Nanobody edits against an acyl carrier protein

The target is an acyl carrier protein from Acidobacteriota, possibly one domain of a longer chain, and the binder is a nanobody. Residues are numbered sequentially along each chain as shown.

Target sequence: MTPTQETIRQTLAPMALAPLPDDEEVSLFEAGVLDSFGLLEAIARLETAFGVKVPDADLVPRRFETLGKIERYFESRRSVAAG

Starting binder sequence: QVQLQESGGGLVAAGGSLRLSCAASGNISRFLAMGWYRQAPGKERELVASIFNEELINYADSVKGRFTISRDNAKNTVYLAMASLKPEDTAVYYCAAVVTPGGGGGYSLSESKQYWGQGTQVTVSS

This is the structural model for those sequences.
């Protein structure tokens, strides 16, 4: 498990409505882990955890619906900021 | 300030239908999420239905197939159409919304606020 994925799971675990899936490609909505309001709160906590702001234009459900997508998003944002 | 006002609650016989409305007003740039919660006597408040960014819709398992959430962007209003109502649907129904502040800014999610309406009673008689 990458450090980024570990941080994501640690950040989301306290607010999860069901166990976080081991499979990073499982939809957090379909698995019942987060609802729409929960996902928005999750993104806000992840912004703080990674020191990255998520632009309003990026706030679409499909970008954040799985643990894998979340990891890829925040990794790409940190790479751009570093570069 | 954002204000949410529910309407459409009341008493209805089992098997009946109701349509709840929630009108939002105030200084709103964008609605990120809108939805409905309910709280029955002696129970915790639970999510009934929500819309994230006009695209992703969630329903509680107990209402799937019977309730439909929808939104009228021109009126800043969210609806909950409730059909095939059961006595266990009896609860106070609350509208909730998460909005971005007026004046733009794509970074304000950690400063966005969740707002609540005052609630509307739905009572389903057997």
């Amino acid at each position: 498990m990458t450090p980024t994925q570990e941080t994501i799971r640690q950040t989301l675990a306290p607010m999860a409505l069901a166990p976080l899936p081991d499979d990073e490609e499982v939809s957090l909505f379909e698995a019942g882990v987060l609802d729409s309001f929960g996902l928005l709160e999750a993104i806000a906590r992840l912004e703080t955890a990674f020191g990255v702001k998520v632009p309003d234009a990026d706030l679409v459900p499909r970008r954040f619906e799985t643990l894998g997508k979340i990891e890829r998003y925040f990794e790409s944002r940190r790479s751009v900021a570093a570069g | 300030q954002v204000q949410l006002q529910e309407s459409g609650g009341g008493l209805v016989a089992a098997g009946g239908s109701l349509r709840l409305s929630c009108a939002a007003s105030g200084n709103i740039s964008r609605f990120l999420a809108m939805g409905w919660y309910r709280q029955a006597p002696g129970k915790e408040r639970e999510l009934v239905a929500s819309i994230f960014n006009e695209e992703l819709i969630n329903y509680a398992d107990s209402v799937k197939g019977r309730f439909t959430i929808s939104r009228d962007n021109a009126k800043n209003t969210v609806y909950l159409a409730m059909a095939s109502l059961k006595p266990e649907d009896t609860a106070v129904y609350y509208c909730a919304a998460v909005v971005t502040p007026g004046g733009g800014g794509g970074y304000s999610l950690s400063e966005s606020k969740q707002y609540w309406g005052q609630g509307t009673q739905v009572t389903v008689s057997s």

All structures and outcomes here are computed, and no experiment has confirmed them.

The first step makes the edit Ala96Phe in CDR3 of the binder. Ala96 is a small residue that packs against the target's Phe37. The complex formed by the target and the binder bearing Ala96Phe is likely looser than with the starting design, which therefore stays the best design so far. The model cannot place Phe96 with confidence. A plausible reason is size: the much larger ring may not fit where alanine did.

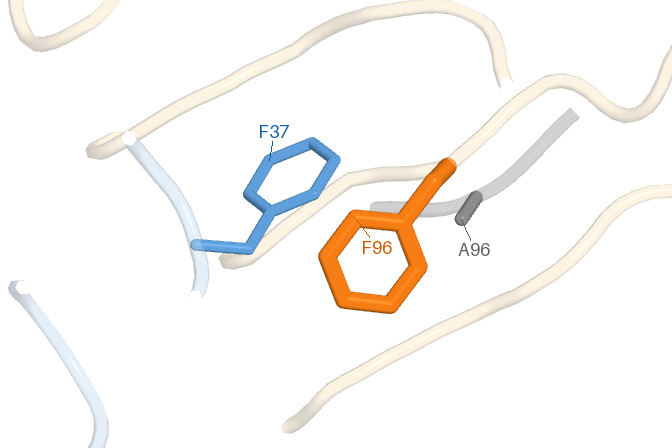
Ala96Phe beside the target's Phe37, with the old side chain in gray, the new one in orange and the target's residues in blue. These views use one predicted model apiece and draw its polar contacts as dashes; only those that persist from model to model count as bonds in the text.

The next step pairs Asn53Gly in CDR2 with Tyr107Leu in CDR3. The side chain of Asn53 hydrogen-bonds to the backbone of the target's Leu59, while Tyr107 only grazes the target's Val54. Asn53Gly and Tyr107Leu in the binder, when compared with the best design so far, produce equivalent predicted binding, and the edits are not kept. Gly53 has no lasting contact with the target, and Leu107 lies lightly against Val54 and Asp56. The hydrogen bond from Asn53 may contribute little, though the paired edit could be masking a cost.

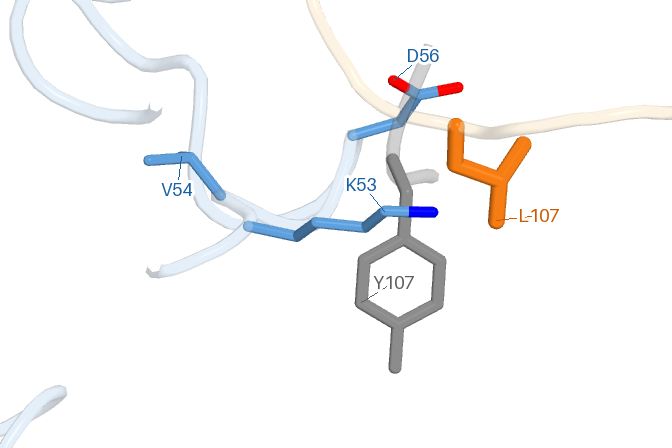
Tyr107Leu in the binder, near the target's Lys53, Val54 and Asp56.

Glu55Tyr comes next, again in CDR2. Glu55 packs against the target's Pro61. Glu55Tyr in the binder is likely on par with the best design so far, which stays unchanged. Tyr55 packs against the same proline, and elsewhere the binder's Thr100 gains a hydrogen bond to the target's Asp56. The edit largely swaps one contact with Pro61 for another, which may be why little changes.

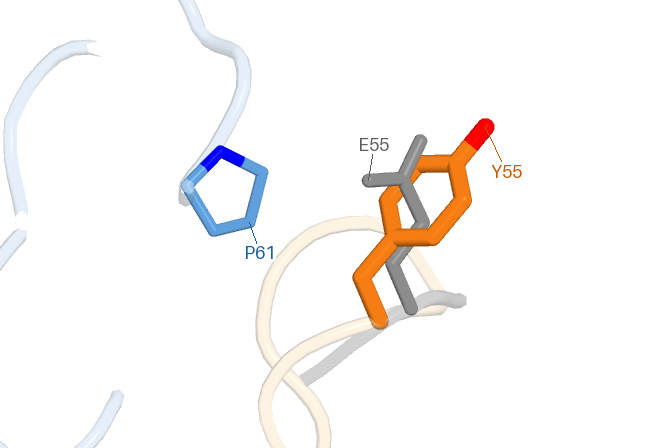
Glu55Tyr in the binder, beside the target's Pro61.

The following step is Arg30Lys in CDR1. Arg30 is busy: it forms a salt bridge with the target's Asp56, packs against it, and hydrogen-bonds to the backbone of Asp56 and Leu59. Arg30Lys: no change in predicted binding, so Arg30 stays. Lys30 only skims Asp56, and the binder's Leu109 no longer packs against the target's Leu40. The contacts alone would suggest a loss. Lysine does keep the positive charge near an acidic residue, which may be part of the answer.

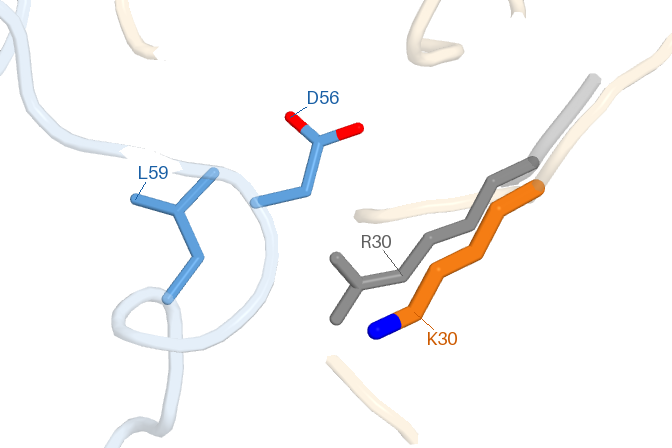
Arg30Lys in the binder, near the target's Asp56 and Leu59.

Position 53 returns with Asn53Asp. In the best design so far, Asn53 still hydrogen-bonds through its side chain to the backbone of the target's Leu59. The complex formed by the target and the binder bearing Asn53Asp is likely tighter than with the best design so far, so Asp53 is carried forward. Asp53 gives up that hydrogen bond and packs against the target's Pro61. The binder's Ala33 gains contact with Ser36, while Arg30 stops packing against Asp56 and Glu55 stops packing against Pro61. This mix of gains and losses does not explain the improvement.

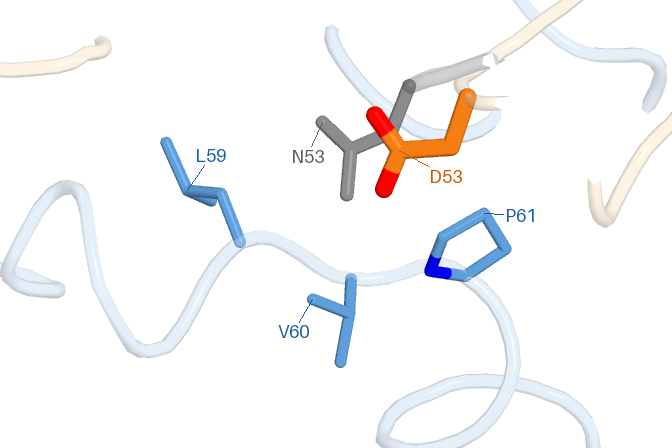
Asn53Asp in the binder, near the target's Leu59, Val60 and Pro61.

Asn58Lys is the next edit, at the end of CDR2. Asn58 packs against the target's Asp35, and its side chain hydrogen-bonds to both the backbone and the side chain of Ser36. Asn58Lys in the binder, when compared with the best design so far, produces looser predicted binding, and Asn58 is retained. Lys58 makes only slight contact with the target's Phe29. The likely reason is the loss of the hydrogen bonds to Ser36, which the lysine does not replace.

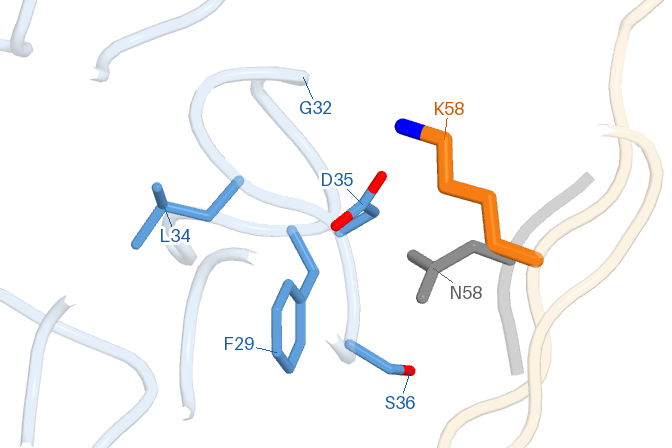
Asn58Lys in the binder, near the target's Phe29, Gly32, Leu34, Asp35 and Ser36.

Two CDR3 edits follow together, Val98Ser and Ser110Val. Val98 packs against the target's Phe37 and Leu40, and Ser110 lightly meets Ala44 and Glu47. The binder with Val98Ser and Ser110Val is likely a better binder than the best design so far, and both edits are carried forward. Ser98 keeps only slight contact with Phe37 and Leu40, while Val110 packs against the target's Lys53. Elsewhere, the backbones of the binder's Phe52 and Gly106 gain hydrogen bonds to Ser36 and to the backbone of Asp56, and Leu56 reaches Leu39. In exchange, Arg30 loses its hydrogen bond to the backbone of Asp56, and Ala96 and Gln114 stop packing against Phe37. The added nonpolar surface of Val110 may help, but the pair cannot be separated.

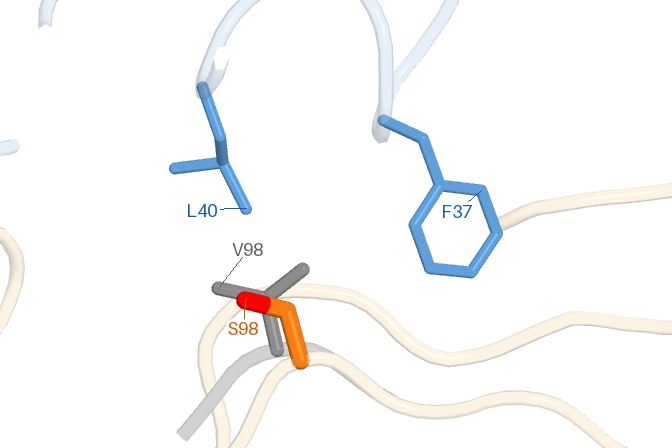
Val98Ser in the binder, near the target's Phe37 and Leu40.

The next step makes four edits: Phe52Asn and Asp53Asn in CDR2, Tyr107Phe and Leu109Phe in CDR3. Phe52 packs against the target's Ser36, Leu39, Leu40 and Pro61, and its backbone hydrogen-bonds to Ser36. Asp53 packs against Pro61, Tyr107 against Lys53, Val54 and Pro55, and Leu109 against Leu40, Ile43, Ala44 and Leu59. Phe52Asn, Asp53Asn, Tyr107Phe and Leu109Phe together: a much worse binder, by prediction, and none is kept. None of the four new residues is placed with confidence. Putting a polar asparagine where Phe52 meets a largely nonpolar patch may contribute, but the edits cannot be told apart.

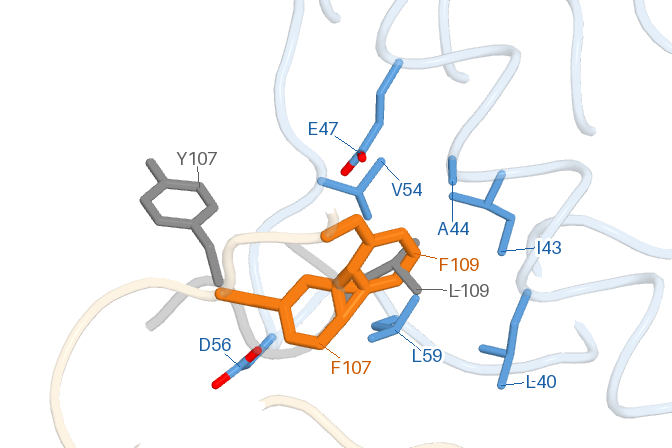
Leu109Phe and Tyr107Phe, laid onto the earlier design's pose, near the target's Leu40, Ile43, Ala44, Glu47, Val54, Asp56 and Leu59.

Glu55Tyr now reappears on the improved background, together with Gly106Asp in CDR3. Here Glu55 only brushes the target's Pro61 and Arg62, and the backbone of Gly106 hydrogen-bonds to the backbone of Asp56. The complex formed by the target and the binder bearing Glu55Tyr and Gly106Asp is likely no different from the best design so far, which stands. Tyr55 packs against Phe29, Pro61, Arg62 and Glu65 and hydrogen-bonds to Glu65, but Asp106 has no lasting contact. Arg30 regains its hydrogen bond to the backbone of Asp56 and Gln114 packs against Phe37, whereas Leu47 loses Phe37 and Tyr107 loses Lys53 and Val54. The gains and losses may roughly cancel.

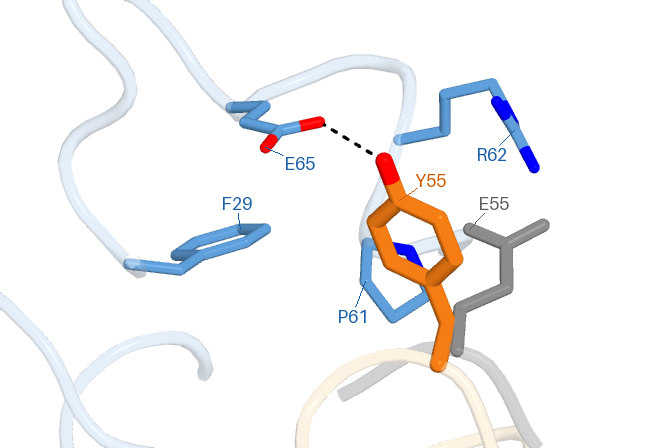
Glu55Tyr in the binder, near the target's Phe29, Pro61, Arg62 and Glu65.

Another four-edit step combines Gly35Arg in CDR1, Ile51Thr in CDR2, and Ser98Leu and Ser108Thr in CDR3. Gly35 grazes the target's Phe37, Ile51 grazes Ser36, and Ser98 grazes Phe37 and Leu40. Ser108 hydrogen-bonds to Asp56 through both its backbone and its side chain. These four edits in the binder, when compared with the best design so far, produce much looser predicted binding, and they are dropped. The binder's Arg35 forms a salt bridge with the target's Asp35 and packs against Phe37, Leu98 packs against Phe37 and Leu40, and Thr108 keeps its hydrogen bonds while also packing against Asp56. Thr51 still only grazes Ser36. Gln114 gains Phe37, but Arg30 loses its salt bridge with Asp56, Ala33 loses Ser36 and Tyr37 loses Phe37. Swapping glycine for bulky arginine may disturb these neighbors, though no single edit can be blamed.

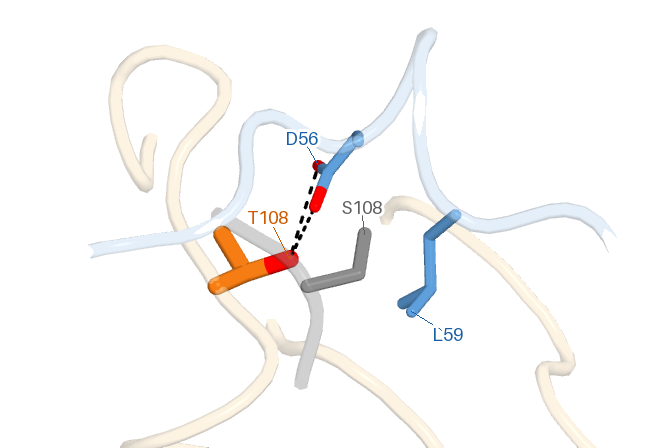
Ser108Thr in the binder, near the target's Asp56 and Leu59.

Leu32Ile in CDR1 and Val110Ile in CDR3 form the next step. Leu32 packs against the target's Leu40, and Val110 against Lys53. The binder with Leu32Ile and Val110Ile is likely a poorer binder than the best design so far, so Leu32 and Val110 remain. Ile32 touches Leu59 as well as Leu40, and Ile110 still packs against Lys53. The one contact lost is the salt bridge between Arg30 and Asp56, yet Arg30Lys lost it earlier at no predicted cost. The contacts therefore leave this result unexplained.

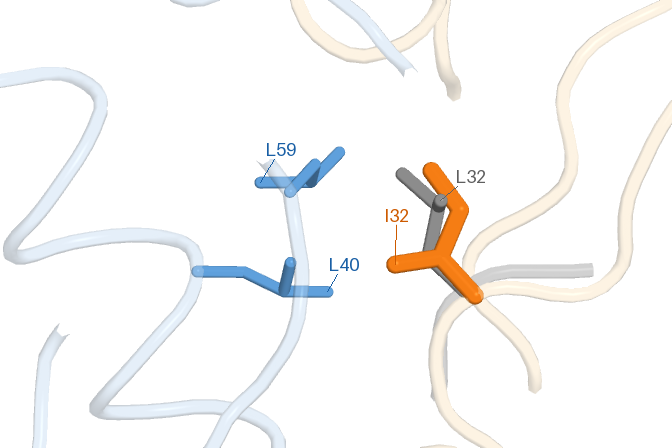
Leu32Ile in the binder, near the target's Leu40 and Leu59.

Ser98Ile and Leu109Tyr, both in CDR3, are tried next. Ser98 touches the target's Phe37 and Leu40 lightly, and Leu109 packs against Leu40, Ile43, Ala44 and Leu59. Ser98Ile with Leu109Tyr: a worse binder, by prediction, and neither is kept. Ile98 packs against Phe37 and Leu40. Tyr109 holds all four of leucine's contacts and adds hydrogen bonds to the backbone of Leu40 and Ala44. Arg30 regains the backbone of Asp56, and Ala96 and Gln114 regain Phe37, while only Val110's packing against Lys53 disappears. On contacts alone this should look better, so they do not account for the drop.

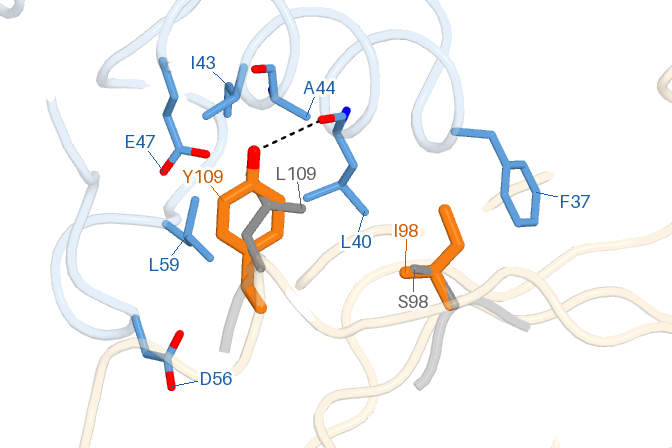
Leu109Tyr and Ser98Ile in the binder, near the target's Phe37, Leu40, Ile43, Ala44, Glu47, Asp56 and Leu59.

The next pair is Ala33Phe in CDR1 and Tyr107Lys in CDR3. Ala33 packs against the target's Ser36 and Phe37, and Tyr107 against Lys53, Val54 and Pro55. The complex formed by the target and the binder bearing Ala33Phe and Tyr107Lys is likely much looser than with the best design so far, which is unchanged. Neither new side chain settles into a confident position. Phenylalanine may be too large for alanine's place, but the second edit prevents a firm assignment.

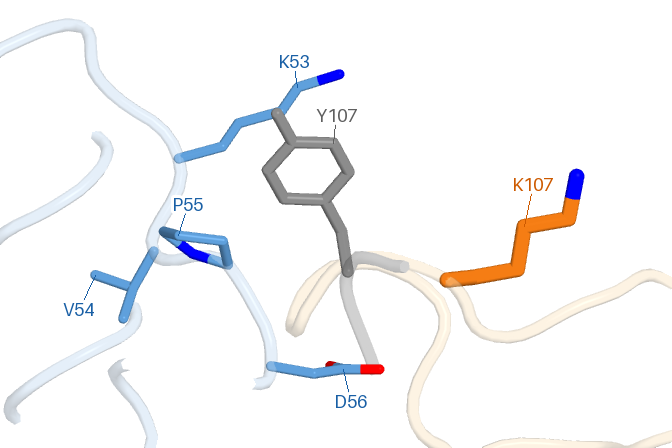
Tyr107Lys, laid onto the earlier design's pose, near the target's Lys53, Val54, Pro55 and Asp56.

Glu55Tyr is then made alone on this background, where Glu55 just grazes the target's Pro61 and Arg62. Glu55Tyr in the binder, when compared with the best design so far, produces equivalent predicted binding, and it is not carried forward. Tyr55 again packs against Phe29, Pro61, Arg62 and Glu65 and hydrogen-bonds to Glu65. Leu56 gains Asp35, but Leu47 loses both Asp35 and Phe37. The losses at Leu47 may offset the tyrosine's new contacts.

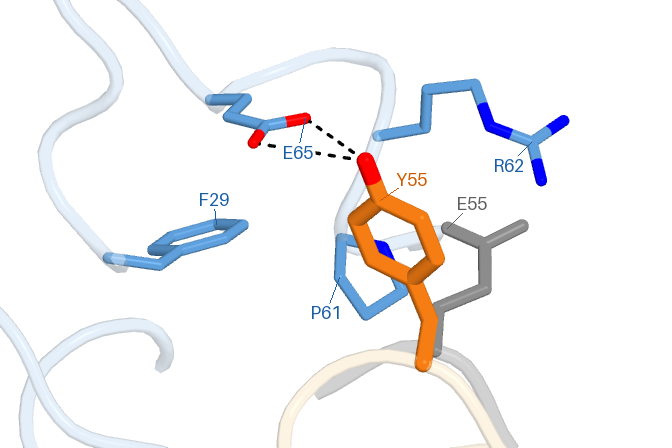
Glu55Tyr in the binder, near the target's Phe29, Pro61, Arg62 and Glu65.

The same edit now joins three in CDR3: Glu55Tyr, Ser98Val, Ser108Glu and Gln114Lys. Glu55 grazes the target's Pro61 and Arg62, Ser98 grazes Phe37 and Leu40, and Gln114 grazes Phe37. Ser108 hydrogen-bonds to Asp56 through backbone and side chain. The binder with these four edits is likely a better binder than the best design so far, and all four are carried forward. Tyr55 makes the contacts already seen, Val98 packs against Phe37 and Leu40, and Lys114 packs against Phe37. Glu108 leaves Asp56 and skims Lys53. Arg30 regains the backbone of Asp56, Leu56 gains Asp35 and Val110 gains Ala44, while Gly106 loses its hydrogen bond to Asp56 and Tyr107 loses Lys53 and Val54. Since Glu55Tyr alone was neutral, the gain probably depends on the other edits or on the combination.

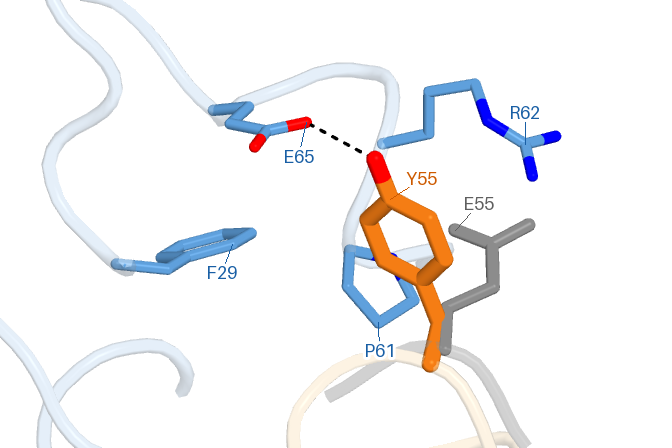
Glu55Tyr in the binder, near the target's Phe29, Pro61, Arg62 and Glu65.

Two CDR1 edits follow, Arg30Tyr and Leu32Phe. Arg30 hydrogen-bonds to the backbone of the target's Asp56 and Leu59, and Leu32 packs against Leu40 and Leu59. Arg30Tyr with Leu32Phe: a much worse binder, by prediction, and both are discarded. Tyr30 hydrogen-bonds to Asp56 and packs against it, and Phe32 holds the same two leucines. Tyr55 loses Pro61 and Val110 loses Ala44. Losing the positive charge near Asp56 may matter, which would fit lysine having been tolerated at position 30, but Leu32Phe may share the blame.

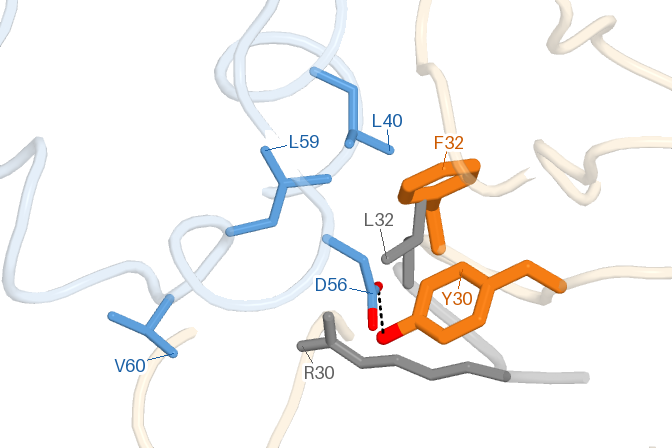
Leu32Phe and Arg30Tyr in the binder, near the target's Leu40, Asp56, Leu59 and Val60.

The next step is Phe31Val in CDR1 with Phe52Leu in CDR2. Phe31 has no lasting contact with the target. Phe52 packs against Ser36, Leu39, Leu40 and Pro61, with a backbone hydrogen bond to Ser36. The complex formed by the target and the binder bearing Phe31Val and Phe52Leu is likely much looser than with the best design so far, so both phenylalanines stay. Leu52 keeps Leu40 and Pro61 but loses Ser36 and Leu39. Arg30 loses the backbone of Leu59, Ala33 loses Ser36 and Tyr55 loses Phe29. Leucine's smaller side chain may cover too little of this patch, though Phe31Val could also contribute.

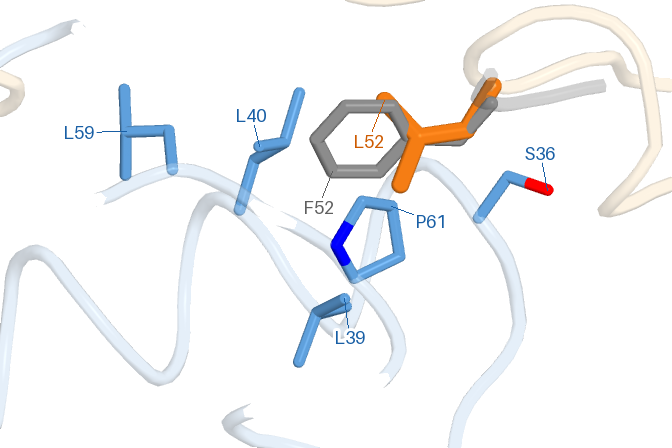
Phe52Leu in the binder, near the target's Ser36, Leu39, Leu40, Leu59 and Pro61.

Ile51Val, in CDR2, is a single small edit. Ile51 merely grazes the target's Ser36. Ile51Val in the binder, when compared with the best design so far, produces much looser predicted binding, and Ile51 is kept. Val51 grazes Ser36 just as lightly. Around it, Asn58 gains Phe29 and Leu109 gains Leu59, but Ala33 loses Ser36, the backbone of Phe52 loses its hydrogen bond to Ser36, and Tyr55 loses Phe29. The slightly smaller side chain may let its neighbors shift, but the contacts do not explain so large a drop.

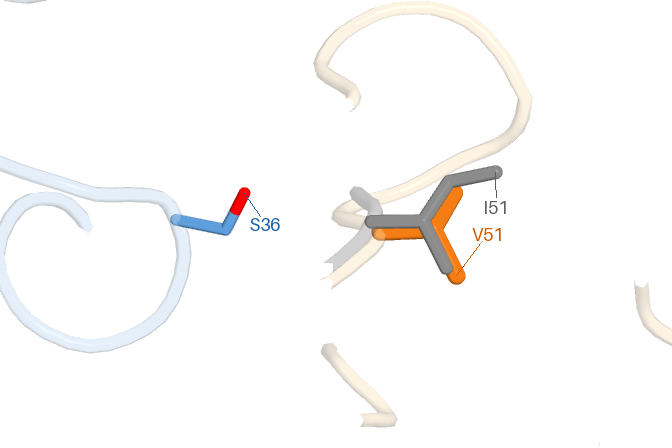
Ile51Val in the binder, near the target's Ser36.

The overall best is the design that gained Tyr55, Val98, Glu108 and Lys114 on top of Asp53 and Val110. Val98 is also the starting residue, so five positions differ from the start. It is predicted to bind far better than the starting design, with moderate confidence in the modelled interface.

Final binder sequence: QVQLQESGGGLVAAGGSLRLSCAASGNISRFLAMGWYRQAPGKERELVASIFDEYLINYADSVKGRFTISRDNAKNTVYLAMASLKPEDTAVYYCAAVVTPGGGGGYELVESKKYWGQGTQVTVSS

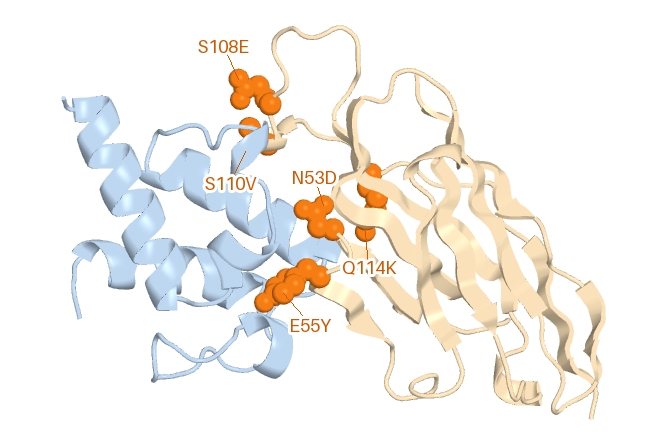
The whole final complex, with the target in pale blue, the binder in pale orange, and the side chains that differ from the start as orange spheres.

What the predictions favor for this target is a nonpolar core with polar contacts around it. The target's Phe37 and Leu40 call for compact or nonpolar residues: alanine at 33 and 96, leucine at 32, and valine at 98, although serine at 98 was tolerated within an improving pair. Phenylalanine at 96 is disfavored on its own; at 33 the warning is weaker because another edit came with it. Phe52 suits the patch formed by Ser36, Leu39, Leu40 and Pro61, and both steps that replaced it fared much worse, each alongside other edits. Ile51 deserves protection despite its slight contact with the target.

Around that core, Asn58 should stay to hydrogen-bond with Ser36, and a positive charge at 30 looks sensible near Asp56. Aspartate is favored over asparagine at 53. Tyrosine at 55 reaches Phe29, Pro61, Arg62 and Glu65 but is neutral alone. In CDR3, Val110 and Leu109 are the safer choices beside Ala44, while glutamate at 108 and lysine at 114 are supported only as part of a group. It is wise to avoid bulk at tight alanine positions and polar replacements in the nonpolar patch, and not to judge an edit by its contact list alone: several that gained contacts were still predicted to bind no better, or worse.